Interviewer: The target is a KNR4-like cell wall assembly/cell proliferation coordinating protein from Ruminococcus, possibly just one domain of it.

Target sequence: MDIIDAIRKKYGGNIKLCSPLDDERYEQAKKIMPEELAELLRISNGILETMPHPKTGEIMDIYYIVDPFDDILSETERYHEVHGGEGVAFAGNGAGDSYVLKPDGRIFLMDYIDNDEEFCAESLSAFFE

Starting minibinder: SRYKLLIKRNVSDPEIDYRLMIALKELLRAAKNGASREELEEIIDRIREEFGDLVQIFIRPRP

How does the binder sit?

Designer: Structures and binding effects here are all predictions and may be mistaken. The binder's Leu6 and Phe58 rest on a largely hydrophobic patch around target Ile62. Its first strand and helix meet the target loops carrying Ala95 and Ile113. Binder Lys4, Lys25 and Lys32 form salt bridges with target Glu49, Asp111/Asp114 and Glu118, respectively.

Interviewer: What does phenylalanine in place of the binder's Leu6 do?

Designer: It is predicted to be harmless. The ring keeps this loop position's contacts with target Glu49 and Ile62 and adds Met51, without evident benefit. Leucine stays.

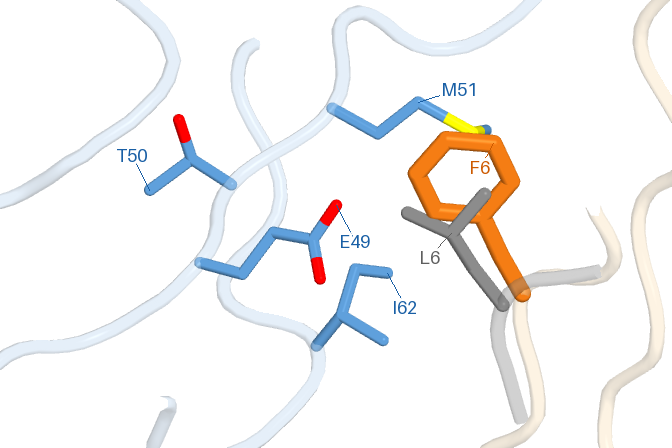
Phenylalanine (orange) in place of Leu6 (gray), with target Glu49, Met51 and Ile62 (blue). The close-ups each come from a single predicted structure, whose polar contacts are dashed; a bond that most other predictions lack is treated as absent in the text.

Interviewer: And asparagine in place of Leu6?

Designer: That scores below the start. It hydrogen-bonds to target Glu49, but a polar amide probably suits neighboring Ile62 poorly. Binder Lys8 also loses its hydrogen bond to the target's Asp61 backbone.

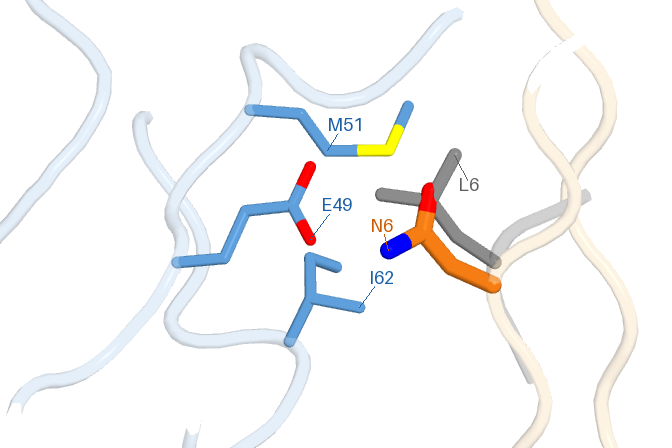
Asparagine in place of Leu6, with target Glu49 and Ile62.

Interviewer: What about histidine in place of Met21, in the first helix?

Designer: Predicted affinity rises, making this the running best. Methionine touched target Gly96 and Ile113. Histidine keeps both, adds Ala95 and hydrogen-bonds to Asp97, so a ring that packs and donates a hydrogen bond seems to suit this partly acidic site. Binder Arg9 also gains a hydrogen bond to the target's Ala95 backbone.

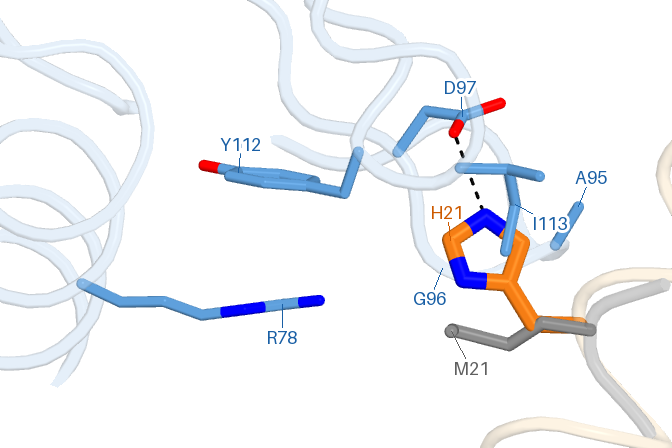
Histidine in place of Met21, with target Gly96, Asp97 and Ile113.

Interviewer: Valine in place of Lys8, on the strand?

Designer: It ranks worse than the running best. Valine lies against target Ile62, but the hydrogen bond to the Asp61 backbone disappears, and the packing apparently cannot compensate.

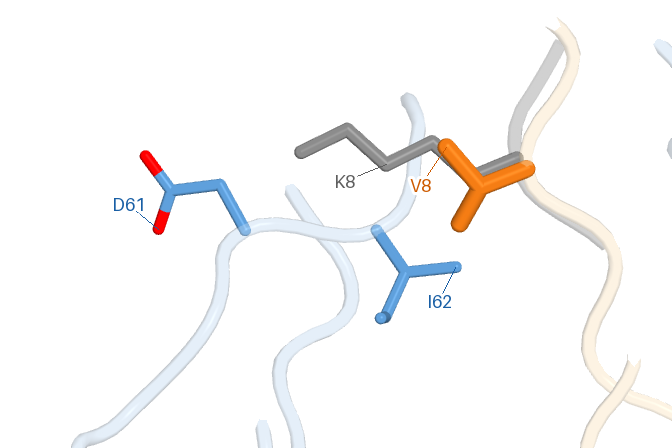
Valine in place of Lys8, with target Asp61 and Ile62.

Interviewer: Threonine in place of Leu24, with methionine in place of Lys32?

Designer: Predicted affinity falls sharply. Both sit in the first helix. Threonine still touches target Ala95, though with less hydrophobic bulk, while methionine forfeits the salt bridge to target Glu118. Either could be responsible.

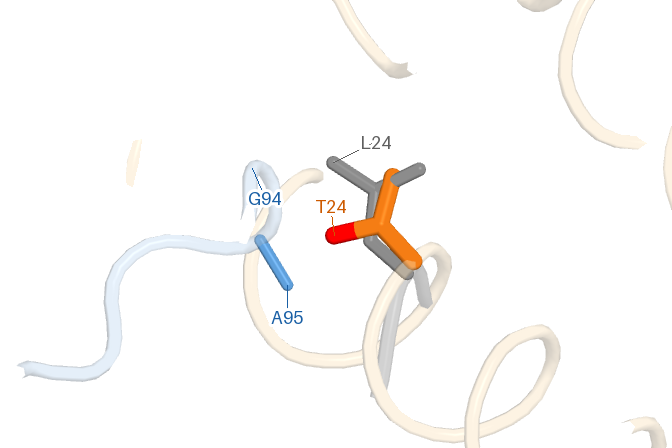
Threonine in place of Leu24, with target Gly94 and Ala95.

Interviewer: Valine in place of the new His21?

Designer: That mutant scores far below the running best. Valine retains target Ala95 and Ile113 but loses Gly96 and Asp97, supporting the idea that histidine's reach and hydrogen bond matter.

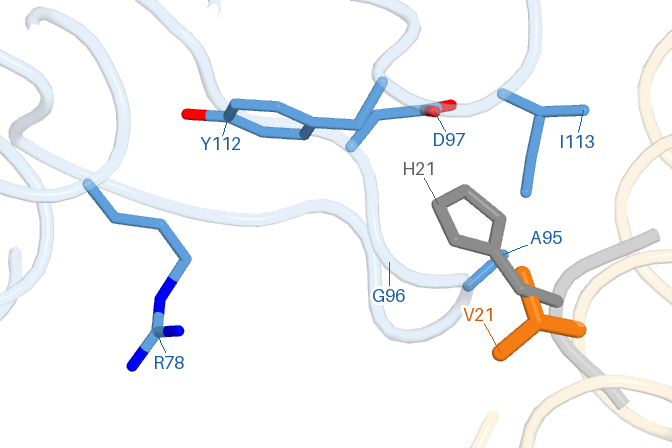
Valine in place of His21, with target Ala95, Asp97 and Ile113.

Interviewer: How does arginine in place of Leu6 fare?

Designer: It is expected to reduce affinity greatly. Arginine forms a salt bridge with target Glu49, but binder Lys4 loses its own. The likely net effect is an exchanged bridge and a charge beside hydrophobic Ile62.

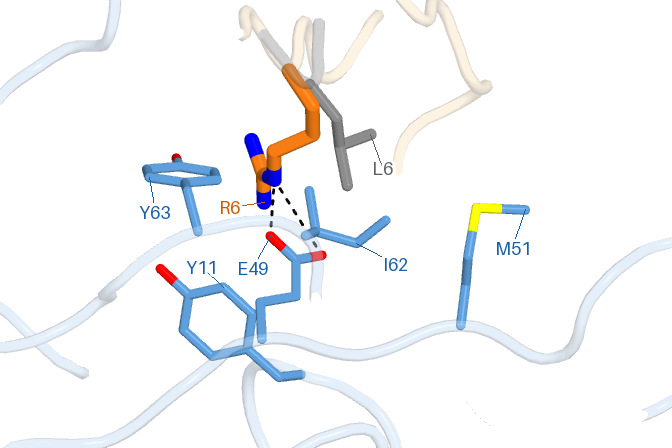
Arginine in place of Leu6, with target Glu49, Ile62 and Tyr63.

Interviewer: Leucine in place of Arg9, plus alanine in place of Arg60?

Designer: The pair ranks far worse. Leucine loses the hydrogen bond to target Ala95 and only grazes Gly94. Binder Arg60, in a loop, merely brushed target Asn14, and alanine makes no lasting contact. Position 9 looks the likelier cause, though it isn't isolated.

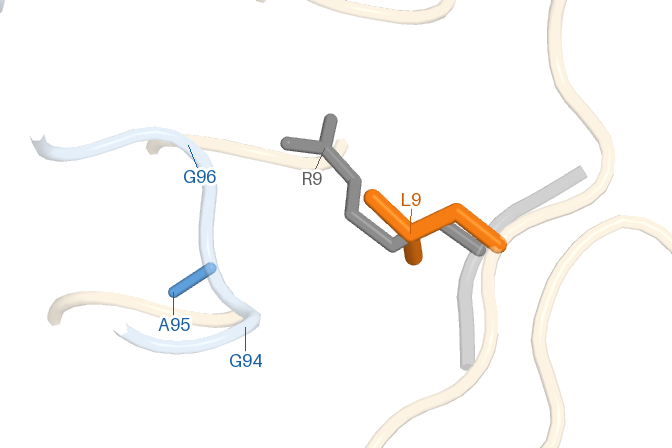
Leucine in place of Arg9, with target Gly94 and Ala95.

Interviewer: Phenylalanine in place of Leu6 again, with serine in place of Leu24?

Designer: This is predicted to be very harmful. Phenylalanine adds target Met51 and Tyr63 and was tolerated alone earlier, so suspicion falls on serine. It still touches target Ala95, but probably covers it less well than leucine.

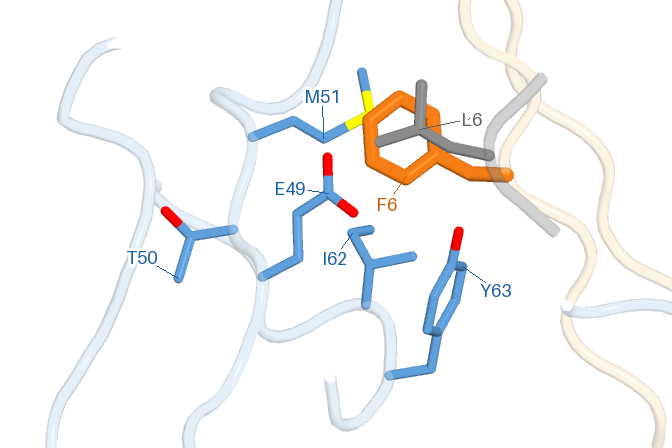
Phenylalanine in place of Leu6, with target Met51, Ile62 and Tyr63.

Interviewer: Tyrosine in place of Leu6, alongside arginine in place of His21?

Designer: Predicted affinity falls. Tyrosine adds target Met51, as phenylalanine did. Arginine loses target Asp97 and Ile113 and approaches the target's Arg78. Repulsion is plausible, but the swaps can't be separated.

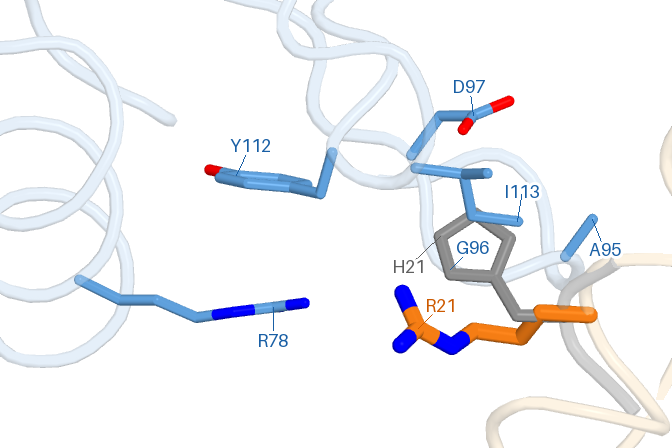
Arginine in place of His21, with target Arg78, Asp97 and Ile113.

Interviewer: Isoleucine in place of Leu6, and phenylalanine in place of Arg60?

Designer: Together they score far below the running best. Both new side chains touch target Met51, while binder Phe58 loses target Met51, Met60 and Ile62. They may be crowding it off the patch.

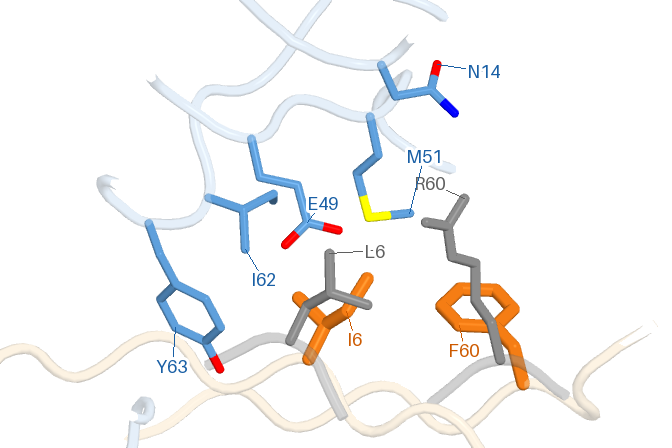
Isoleucine in place of Leu6 and phenylalanine in place of Arg60, with target Met51 and Ile62.

Interviewer: Proline in place of Leu6?

Designer: It is expected to enhance affinity and joins His21 in the running best. Proline keeps target Glu49 and Ile62 and adds Met51, while binder Leu28 and Arg60 gain target Asn93 and Met51, respectively. Phenylalanine also reached Met51 without benefit, so proline's compactness or loop stiffening may be the difference.

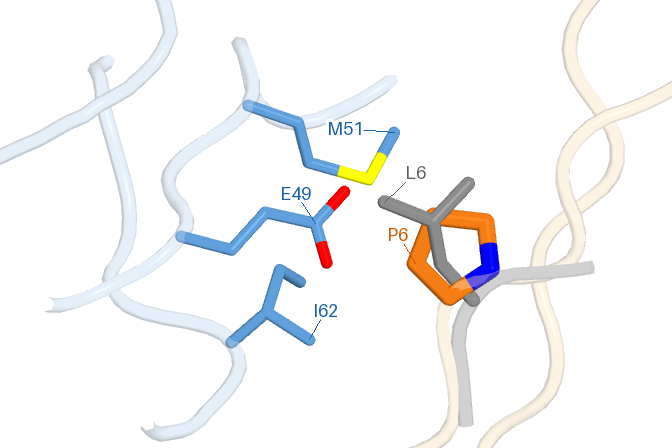
Proline in place of Leu6, with target Glu49, Met51 and Ile62.

Interviewer: Methionine in place of Phe58?

Designer: That ranks worse. From its loop, phenylalanine spanned target Met51, Pro54, Met60 and Ile62. Methionine keeps only Met51 and Ile62, suggesting the patch needs a broad ring.

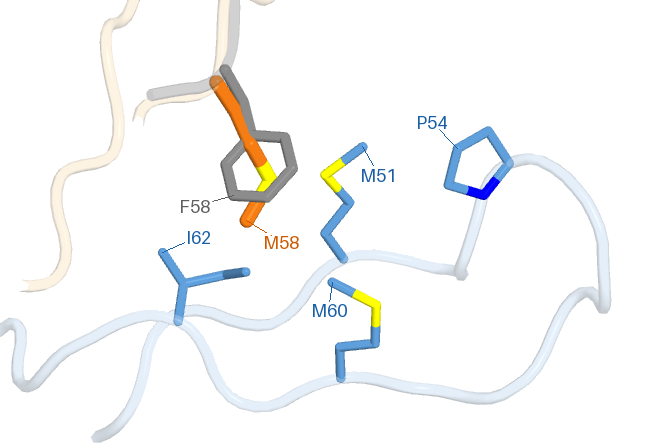
Methionine in place of Phe58, with target Met51, Pro54, Met60 and Ile62.

Interviewer: Tyrosine in place of Arg9?

Designer: Predicted affinity falls steeply. Tyrosine rests on target Ala95 without the hydrogen bond to its backbone, and binder Lys25 loses its bridge to target Asp114. Arginine's long, flexible donor seems better suited to this loop.

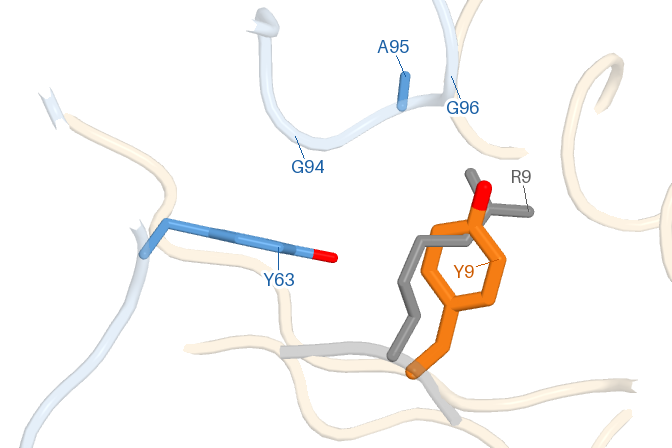
Tyrosine in place of Arg9, with target Gly94 and Ala95.

Interviewer: Proline in place of Arg2, with alanine in place of Glu15?

Designer: The pair is predicted to be helpful, and both are carried forward. Neither position, one in a loop and one in the first helix, has a steady target contact before or after. Binder Pro63 newly meets target Tyr11 and Gly12, but the contacts don't explain how either swap contributes.

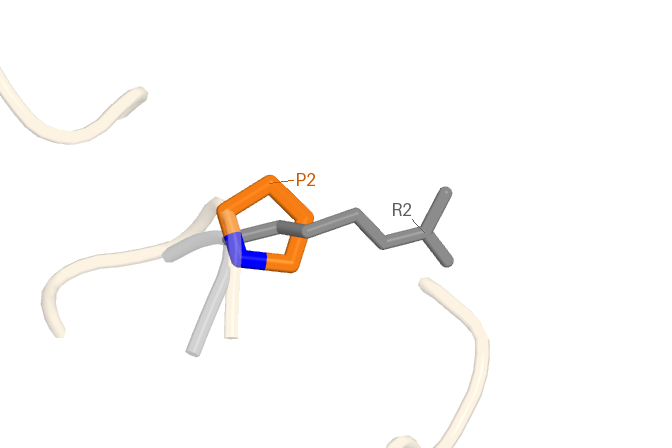
Proline in place of Arg2, with no target residue near enough to draw.

Interviewer: Arginine in place of the binder's own Glu49?

Designer: It scores level with the running best and isn't kept. Neither side chain at this second-helix position holds a target contact, which probably explains the indifference to charge.

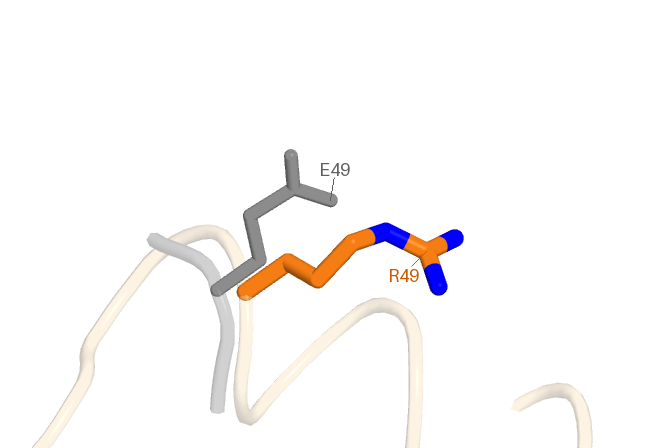
Arginine in place of binder Glu49, with no target residue near enough to draw.

Interviewer: That same swap, plus histidine in place of Tyr18?

Designer: The combination is predicted to be harmless, and neither is retained. The arginine again stays clear of the target. In the first helix, tyrosine leaned on target Ile113 and histidine hardly reaches it, so that contact seems dispensable.

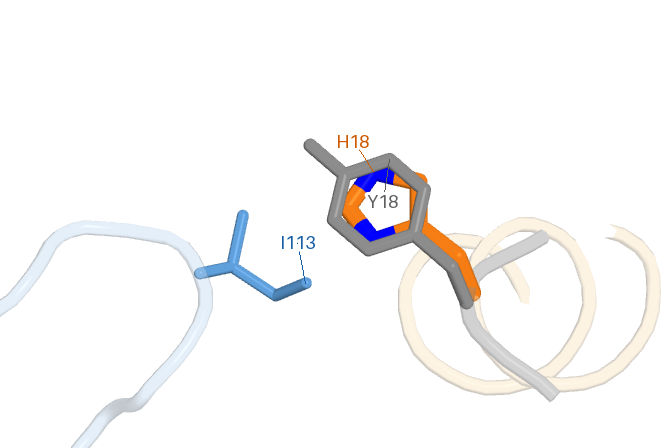
Histidine in place of Tyr18, with target Ile113.

Interviewer: Arginine in place of Lys4, and glutamate in place of Ile7?

Designer: The mutant ranks far worse, and the binder shifts on the target. Arginine trades target Tyr11 and the Glu49 bridge for packing and a backbone hydrogen bond with Tyr63. Glutamate puts a charge where isoleucine covered target Gly94, and scarcely makes contact. Binder Lys8 loses its hydrogen bond too. Either swap could drive this.

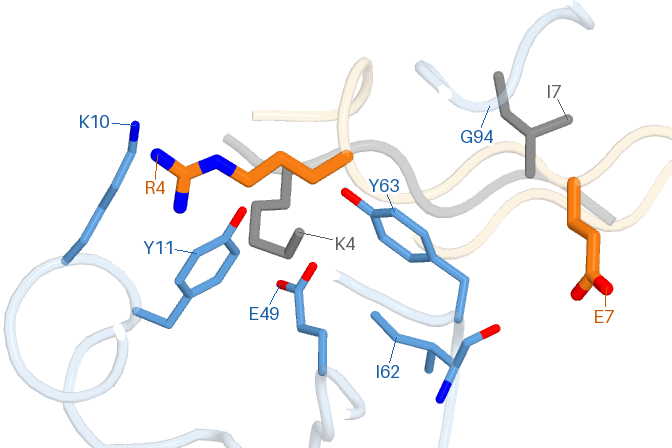
Arginine in place of Lys4 and glutamate in place of Ile7, with the old binder overlaid on the new pose beside target Glu49, Tyr63 and Gly94.

Interviewer: Threonine in place of Phe58?

Designer: It is expected to reduce affinity severely. Small, polar threonine only brushes target Met51, presumably leaving the patch even less covered than methionine did.

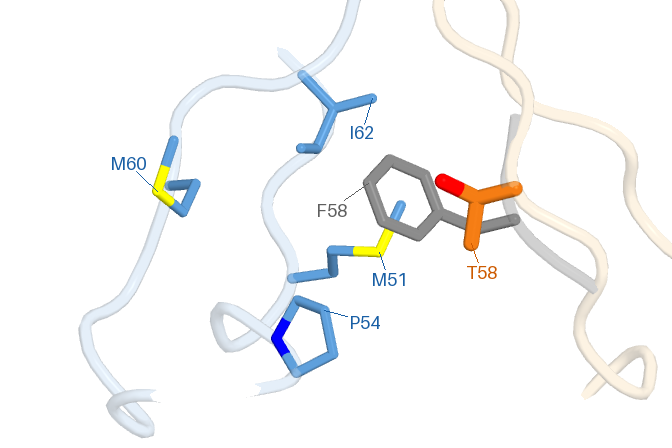
Threonine in place of Phe58, with target Met51, Pro54, Met60 and Ile62.

Interviewer: Which design comes out best overall?

Designer: The one carrying Pro2, Pro6, Ala15 and His21. It ranks far better than the start, with a confidently predicted interface.

Final sequence: SPYKLPIKRNVSDPAIDYRLHIALKELLRAAKNGASREELEEIIDRIREEFGDLVQIFIRPRP

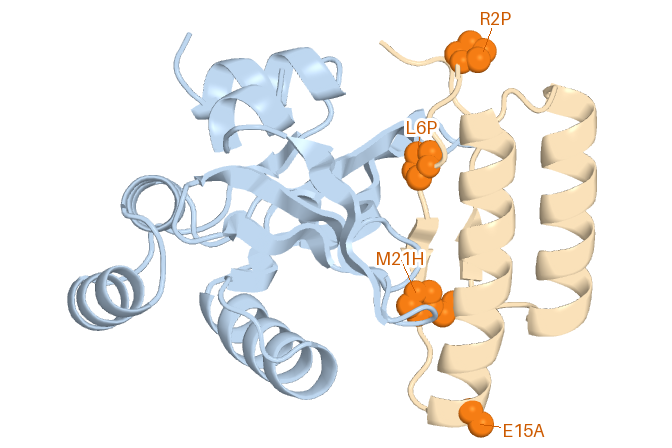
The final complex, with the target pale blue, the binder pale orange and changed side chains as orange spheres.

Interviewer: What does this target want from a binder?

Designer: The predictions favor a broad aromatic ring at binder position 58 and compact proline at 6, covering the target's Met51 and Ile62 patch. They favor histidine at 21, bonding to target Asp97, and Lys8 and Arg9, bonding to the target backbone at Asp61 and Ala95. With less certainty, they support hydrophobic Ile7 and Leu24 against the target's Gly94 and Ala95, and lysines at 4, 25 and 32 facing its acidic residues. They disfavor asparagine or arginine at 6, smaller side chains at 58, crowding around Phe58, and giving up those hydrogen bonds for packing alone.